# Side-chain preferences of a minibinder against a Uma2 family endonuclease

A phenylalanine on a β-strand of the target marks the center of this site, with a strand of the binder paired alongside it and a binder helix lying across it. The target is a Uma2 family endonuclease from Aquificae, possibly a single domain of the protein, and the binder is a 73-residue minibinder. All structures and outcomes described here are computational predictions, not laboratory measurements.

Target sequence: MSLPKELLPRYTYEDYRNWKGDWELVEGIPFALASPSVKHRRVLAKLVRYIDEALENCRNCEVLPDTDYIVDEYTVLRPDVAVVCDNKGEKITVTPKVVFEIVSPSTAKMDEITKKGIYEREGVPLYVLVYPHLRKVKIFKLSPEGVYKKLVDLSGGNFSFDLEGCEFTLNFDKILEV

Starting binder sequence: DEDMKLDVYPTLIEEDGQYYLIVEVEDDDGNEPVFKLPLPPDITPDEVRRIVEQIVEFVRRMLRRDDDDDDDR

Modelled complex:
């Protein structure tokens, strides 16, 4: 096989699915995902635990950590935590209801700009950035015009997520206790 | 105007008979996206350089903040 005349290949999901390791694909360009820190994993575990418990009355919705969200042929994201409803199959192919990204300094712009823009375009209603190193949470809500607006900055306390027909509450004091 | 300052660290490696170009890019704010591109073993240094230039251009576009996003800048 020879390289295309445009030297930067435009990789696809069919390429991506065969790669070993942890990856994301953004507009045909592959990113390597670094091994998460212990603090990152502690926040992840608490998010999954408390969201799973809170979703017991939302039978069609589930919390999924580290699961590929196939946006299209050229874009595959792996959110730290996704809340999805009515998803079928081995990967996420429906628009998530909520996405949580656990931010580190080295990934901040990717989460705050690049992924935020993709989730916004895909219509994800709620996008949550969790900053364990700052003990902060930023929550963005999609407006009727399809643009994220910052709903709140939290350093703890309760927040209720409305998933259209199901509502759950998280206590961020417990999530940020790491 | 200007474009964010980026430090770029390309490395060519082999894992299990597959060649990869690893491009670590670091901006002034400590963001460090890492690209890992499977490439053929006969890739030339000039081809690598041009791929790296395209990745830098992509990073500048990908990480540019929107002017309307003033609440979180």
């Amino acid at each position: 096989m020879s390289l295309p005349k445009e030297l930067l290949p435009r990789y696809t999901y069919e390429d991506y699915r065969n790669w070993k390791g942890d990856w994301e694909l953004v507009e045909g360009i592959p990113f390597a995902l670094a091994s998460p820190s212990v603090k990152h994993r502690r926040v992840l575990a608490k998010l999954v635990r408390y969201i799973d418990e809170a979703l017991e009355n939302c039978r069609n919705c589930e919390v999924l950590p580290d699961t590929d969200y196939i946006v299209d042929e050229y874009t595959v994201l792996r959110p730290d935590v996704a809340v999805v409803c009515d998803n079928k199959g081995e990967k996420i192919t429906v628009t998530p209801k909520v996405v949580f990204e656990i931010v580190s300094p080295s990934t901040a712009k990717m989460d705050e700009i690049t992924k935020k823009g993709i989730y916004e375009r895909e219509g994800v209603p709620l996008y949550v950035l969790v900053y364990p190193h700052l003990r902060k949470v930023k929550i963005f809500k999609l407006s009727p015009e399809g643009v994220y607006k910052k709903l709140v900055d939290l350093s703890g306390g309760n927040f209720s997520f409305d998933l259209e027909g199901c509502e759950f509450t998280l206590n961020f004091d417990k999530i940020l206790e790491v | 105007d200007e474009d964010m300052k980026l430090d770029v660290y390309p490395t060519l490696i082999e894992e299990d008979g597959q060649y990869y170009l690893i491009v670590e890019v670091e901006d002034d704010d400590g963001n460090e996206p890492v690209f890992k591109l499977p490439l053929p073993p006969d890739i030339t240094p000039d081809e690598v350089r041009r791929i790296v230039e395209q990745i830098v251009e992509f990073v500048r576009r990908m990480l540019r903040r929107d002017d309307d996003d003033d609440d979180d800048r």

The binder's third strand pairs with target P30 and A32, on either side of that phenylalanine, F31. The preceding binder loop approaches target S106 to K109, and the binder helix runs from target L7 and L8 to M110 and T114, ending in a charged tail. Each variant is built on and compared with the baseline, the leading design at that point.

## The paired strand

The first variant carries F35V, replacing a binder phenylalanine that rests against target I29 and F31. It outperforms the starting design in silico by a large margin and becomes the baseline. Valine keeps the same partners, while binder V34 now touches target A32 and binder V59 reaches target F31; a salt bridge from binder D72 to target K138 disappears. A smaller, β-branched side chain suits a strand and probably lets the surfaces settle closer together.

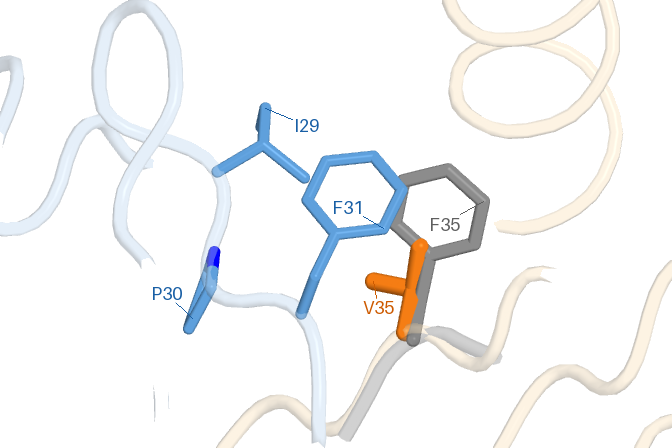
Binder F35V beside target I29, P30 and F31, with the old side chain in gray, the new one in orange and target residues in blue. Throughout, dashed lines are the polar contacts of just the one model drawn; the description keeps to bonds found in a majority of the models.

In V34T/R50A, the mutated binder residues are a strand valine that touches target A32 and shares a backbone hydrogen bond with it, and a helix arginine lying against target L7. The predicted effect is neutral, and the baseline stands. Threonine preserves the backbone bond but loses the packing, and alanine makes no stable contact. Neither lost contact appears essential.

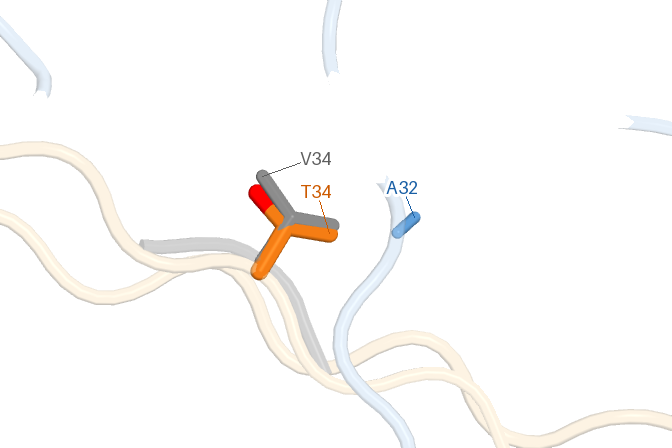
Binder V34T next to target A32.

L37P alters a binder strand leucine that sits against target Y11 and P30. This variant is far inferior by the score and is dropped. It yields no reliable model of the complex, so its contacts cannot be read. Proline lacks an amide hydrogen and restricts the backbone, and it may distort the strand as well as remove the leucine's nonpolar surface.

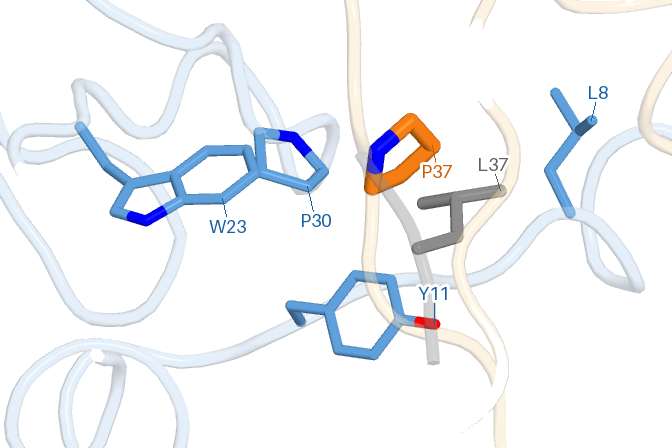
Binder L37P with target L8, Y11, W23 and P30.

## The helix end and neighboring contacts

L63W enlarges a residue at the end of the binder helix, where leucine touches target K109. The predicted effect is positive, and the mutation joins F35V in the baseline. Tryptophan stays against K109 and adds a hydrogen bond to target T114, although binder M62 loses its backbone bond to that threonine, and binder D29 and V59 lose some packing. The broad indole ring plausibly covers the lysine's aliphatic stem better than leucine does.

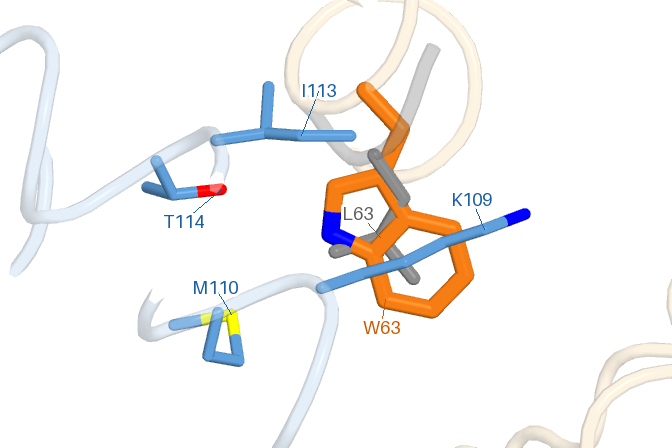
Binder L63W among target K109, M110, I113 and T114.

P33L/L37E changes a binder loop proline touching target F31 and the strand leucine, which in this baseline contacts target L8, Y11 and P30. The variant underperforms in silico and is not kept. L33 still meets F31, but E37 retains only P30. The binder's D29 salt bridge to target K109 and W63 bond to target T114 also go, despite new polar contacts from binder M62 and R65. A carboxylate in a nonpolar patch is a likely cost, though the proline mutation may contribute.

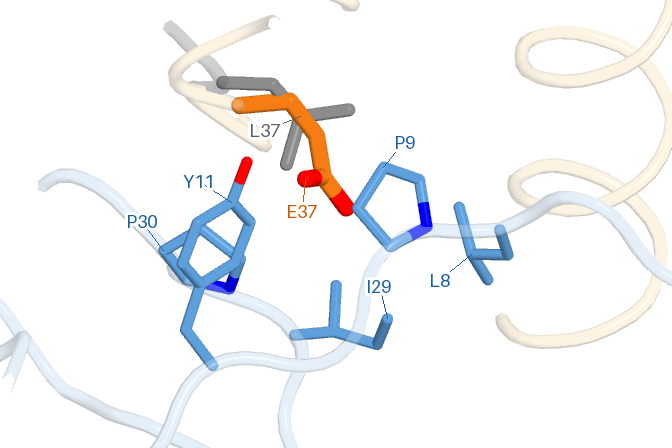
Binder L37E with target L8, P9, Y11, I29 and P30.

## The loop and the tail

D27V/D66W replaces two binder aspartates: D27 forms a salt bridge with target K109, whereas D66 in the tail has no stable partner. The predicted effect is strongly negative, so the baseline is unchanged. W66 finds target I113, T114 and G117, and V27 still touches K109, but the lysine is no longer paired with either D27 or D29 of the binder. The added nonpolar contact apparently cannot repay the lost charge pairing, although the two mutations are not separated here.

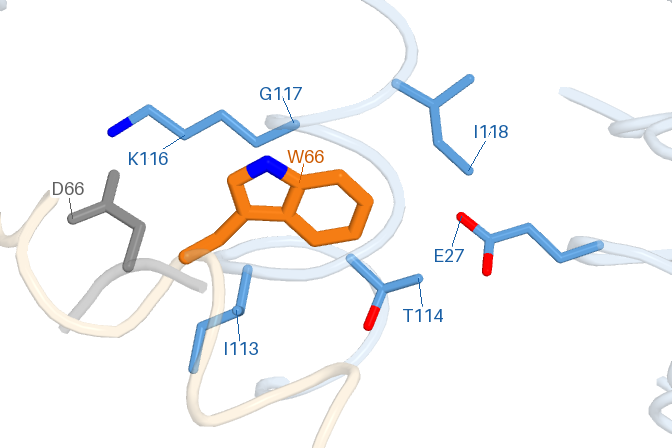
Binder D66W near target E27, I113, T114, K116, G117 and I118.

N31S/E32R lies in the same binder loop. N31 touches target K109 and hydrogen-bonds to the backbone of A108 and K109, while E32 touches target S106 and pairs with it backbone to backbone. The variant is level with the baseline by the score and is not adopted. Serine keeps the bond to K109, arginine keeps the bond to S106, and binder P33 and W63 gain contacts with target M110 and I113, respectively. Even a charge reversal may be tolerated at position 32 because its hydrogen bond uses the main chain.

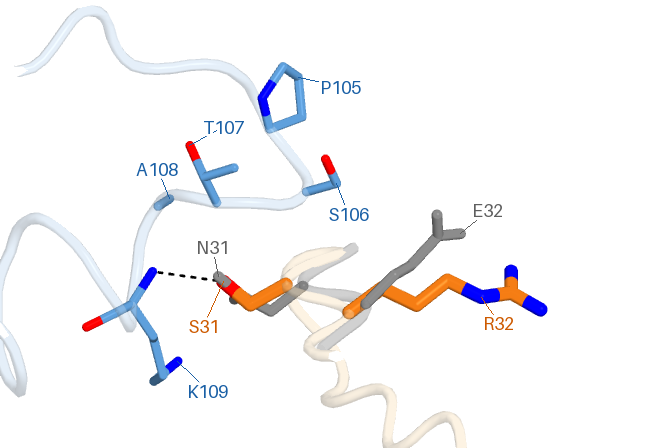
Binder N31S/E32R alongside target P105, S106, T107, A108 and K109.

D72L affects a binder tail residue with no persistent target contact in the baseline. In silico it makes no appreciable difference, and it is set aside. Leucine lies against target E112 and F140 and forms a backbone hydrogen bond to K138, while binder D71 engages target K150. The contacts do not explain the flat result, though a mobile tail may gain little from being pinned down.

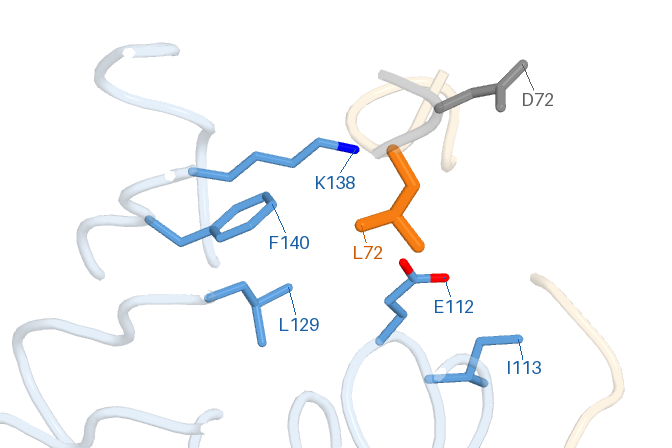
Binder D72L with target E112, I113, L129, K138 and F140.

## Where strand and helix meet the target

K36M mutates a binder strand lysine that leans on target W23 and shares a backbone hydrogen bond with P30. The predicted effect is negligible, and lysine stays. Methionine reproduces both interactions, and binder Q54 picks up target L7. The position seems to use its backbone and a long aliphatic chain more than its charge.

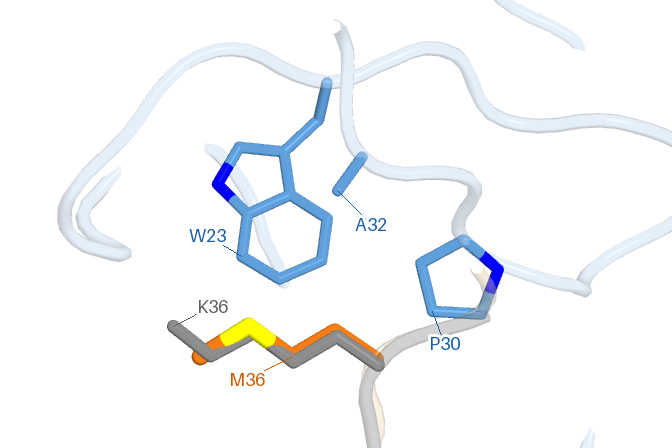
Binder K36M with target W23, P30 and A32.

V35I/M62I combines a mutation in the binder strand, at the valine against target I29 and F31, with one in the helix, at a methionine touching target F31, M110 and T114. The variant is superior by the score, and both isoleucines enter the baseline. I35 keeps the valine's partners. I62 gives up F31, holds M110 and T114, and makes a backbone hydrogen bond to T114, while binder W63 loses its own bond to that residue. Compact branched side chains may fill these spaces more snugly, but neither mutation can be credited alone.

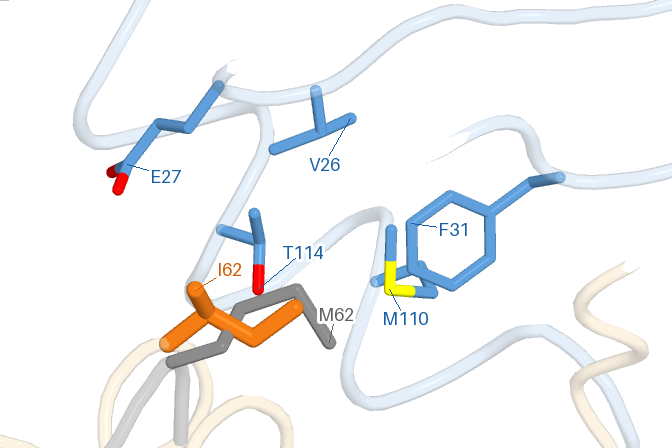
Binder M62I with target V26, E27, F31, M110 and T114.

L37A shortens the binder leucine that contacts target Y11 and P30. The variant underperforms in silico, and leucine is retained. Alanine reaches only Y11, although binder I62 gains target F31. Since this mutation adds neither a charge nor a backbone kink, it suggests that nonpolar bulk itself matters here, consistent with the proline and glutamate variants.

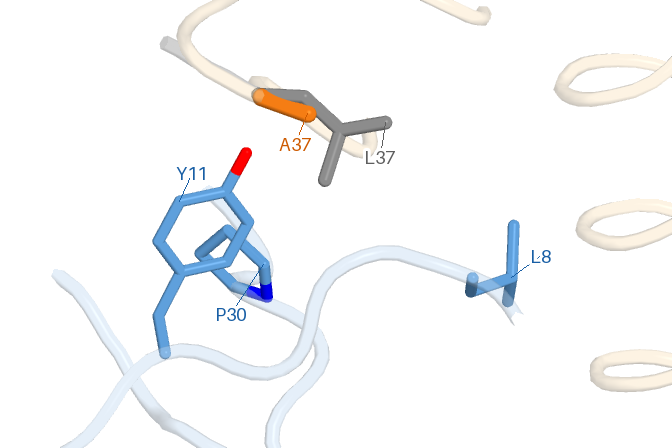
Binder L37A with target L8, Y11 and P30.

I62Y puts an aromatic ring in place of the binder isoleucine that contacts target M110 and T114. It is markedly inferior by the score and is discarded. Tyrosine still touches T114 but turns toward target V26 and E27, hydrogen-bonding to the latter and abandoning M110 and the backbone bond to T114. Binder W63 regains its bond to T114, while binder R65 leaves target I113. The ring is probably too large for the space that methionine or isoleucine occupies.

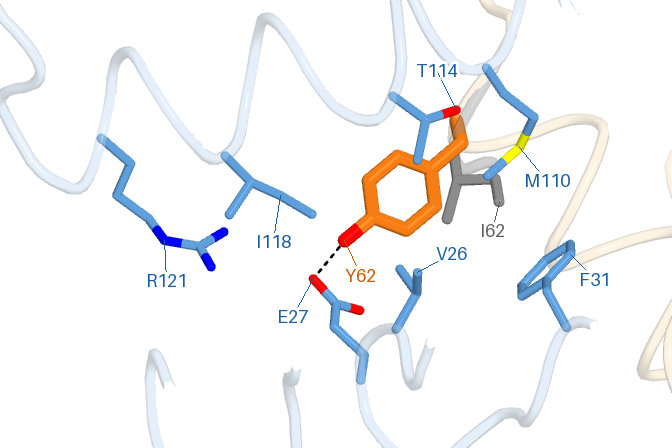
Binder I62Y among target V26, E27, F31, M110, T114, I118 and R121.

## Polar residues of the loop and tail

D27Q removes the charge from the binder aspartate that forms a salt bridge with target K109. The predicted effect is negative and large, and aspartate remains. Glutamine still hydrogen-bonds to the lysine, but the binder's D29 salt bridge is lost, as are the bonds from binder N31 to target A108 and from binder E32 to target S106. Binder R65 also ends up near the like-charged K109. Together with D27V/D66W, this suggests that the carboxylate anchors the whole loop.

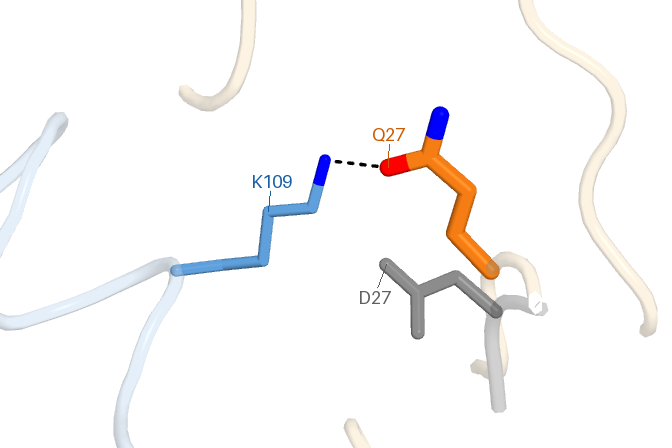
Binder D27Q facing target K109.

N31L/E57M replaces the binder asparagine that bonds to the backbone of target A108 and K109, along with a helix glutamate that has no stable target contact. The variant underperforms heavily in silico and is not carried forward. L31 only grazes target S106, and M57 finds no partner. Binder E32 loses its bond to S106, and binder F58 and I62 lose target V26 and M110, respectively, though I51 gains target P9. Unlike the tolerated serine, leucine has no hydrogen-bonding side chain, which makes it the likelier cause, but E57M is not excluded.

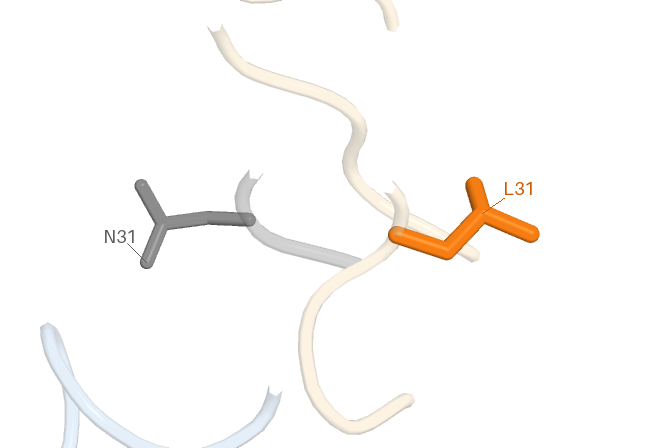
Binder N31L, with the old binder overlaid on the new pose and no target residue near enough to be drawn.

D69M changes a binder tail aspartate that only brushes target Y148. The result is indistinguishable by the score, and the baseline holds. Methionine makes similarly faint contact with target V147, suggesting that the position contributes little.

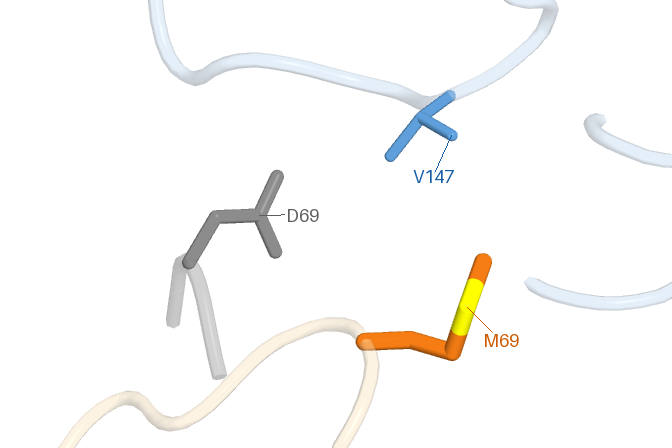
Binder D69M near target V147, with the old binder overlaid on the new pose.

## The resulting design and the site's preferences

The best design overall is the V35I/M62I variant, which differs from the start by F35I/M62I/L63W. It far outperforms the starting design in silico, and its interface is predicted with confidence.

Final binder sequence: DEDMKLDVYPTLIEEDGQYYLIVEVEDDDGNEPVIKLPLPPDITPDEVRRIVEQIVEFVRRIWRRDDDDDDDR

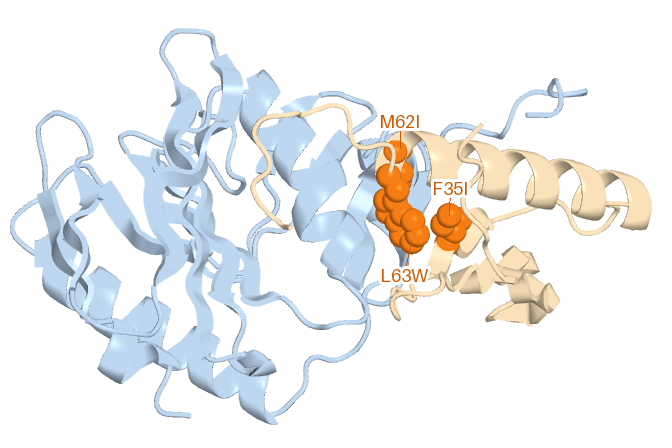
The final complex, with the target in pale blue, the binder in pale orange and side chains that differ from the start as orange spheres.

The predictions favor a binder strand paired with target P30 and A32, carrying valine or isoleucine rather than phenylalanine at position 35, against target I29 and F31, and leucine at 37, against target Y11 and P30. On the helix they favor an aliphatic residue at 62, against target M110 and T114, and tryptophan at 63, over target K109. Binder P38, Q54, F58 and R61 also contact the target throughout the comparison of start and finish, but are untested. In the loop, the models prefer aspartate at 27 to pair with target K109 and, less certainly, a small hydrogen-bonding residue at 31.

Binder positions 32, 34, 36 and 50 tolerate the mutations tried, and nonpolar residues in the tail bring no predicted gain. The changes to avoid, by these predictions, are neutralizing position 27, placing tyrosine at 62, shrinking or kinking position 37 and, probably, putting a charge at 37 or a nonpolar side chain at 31.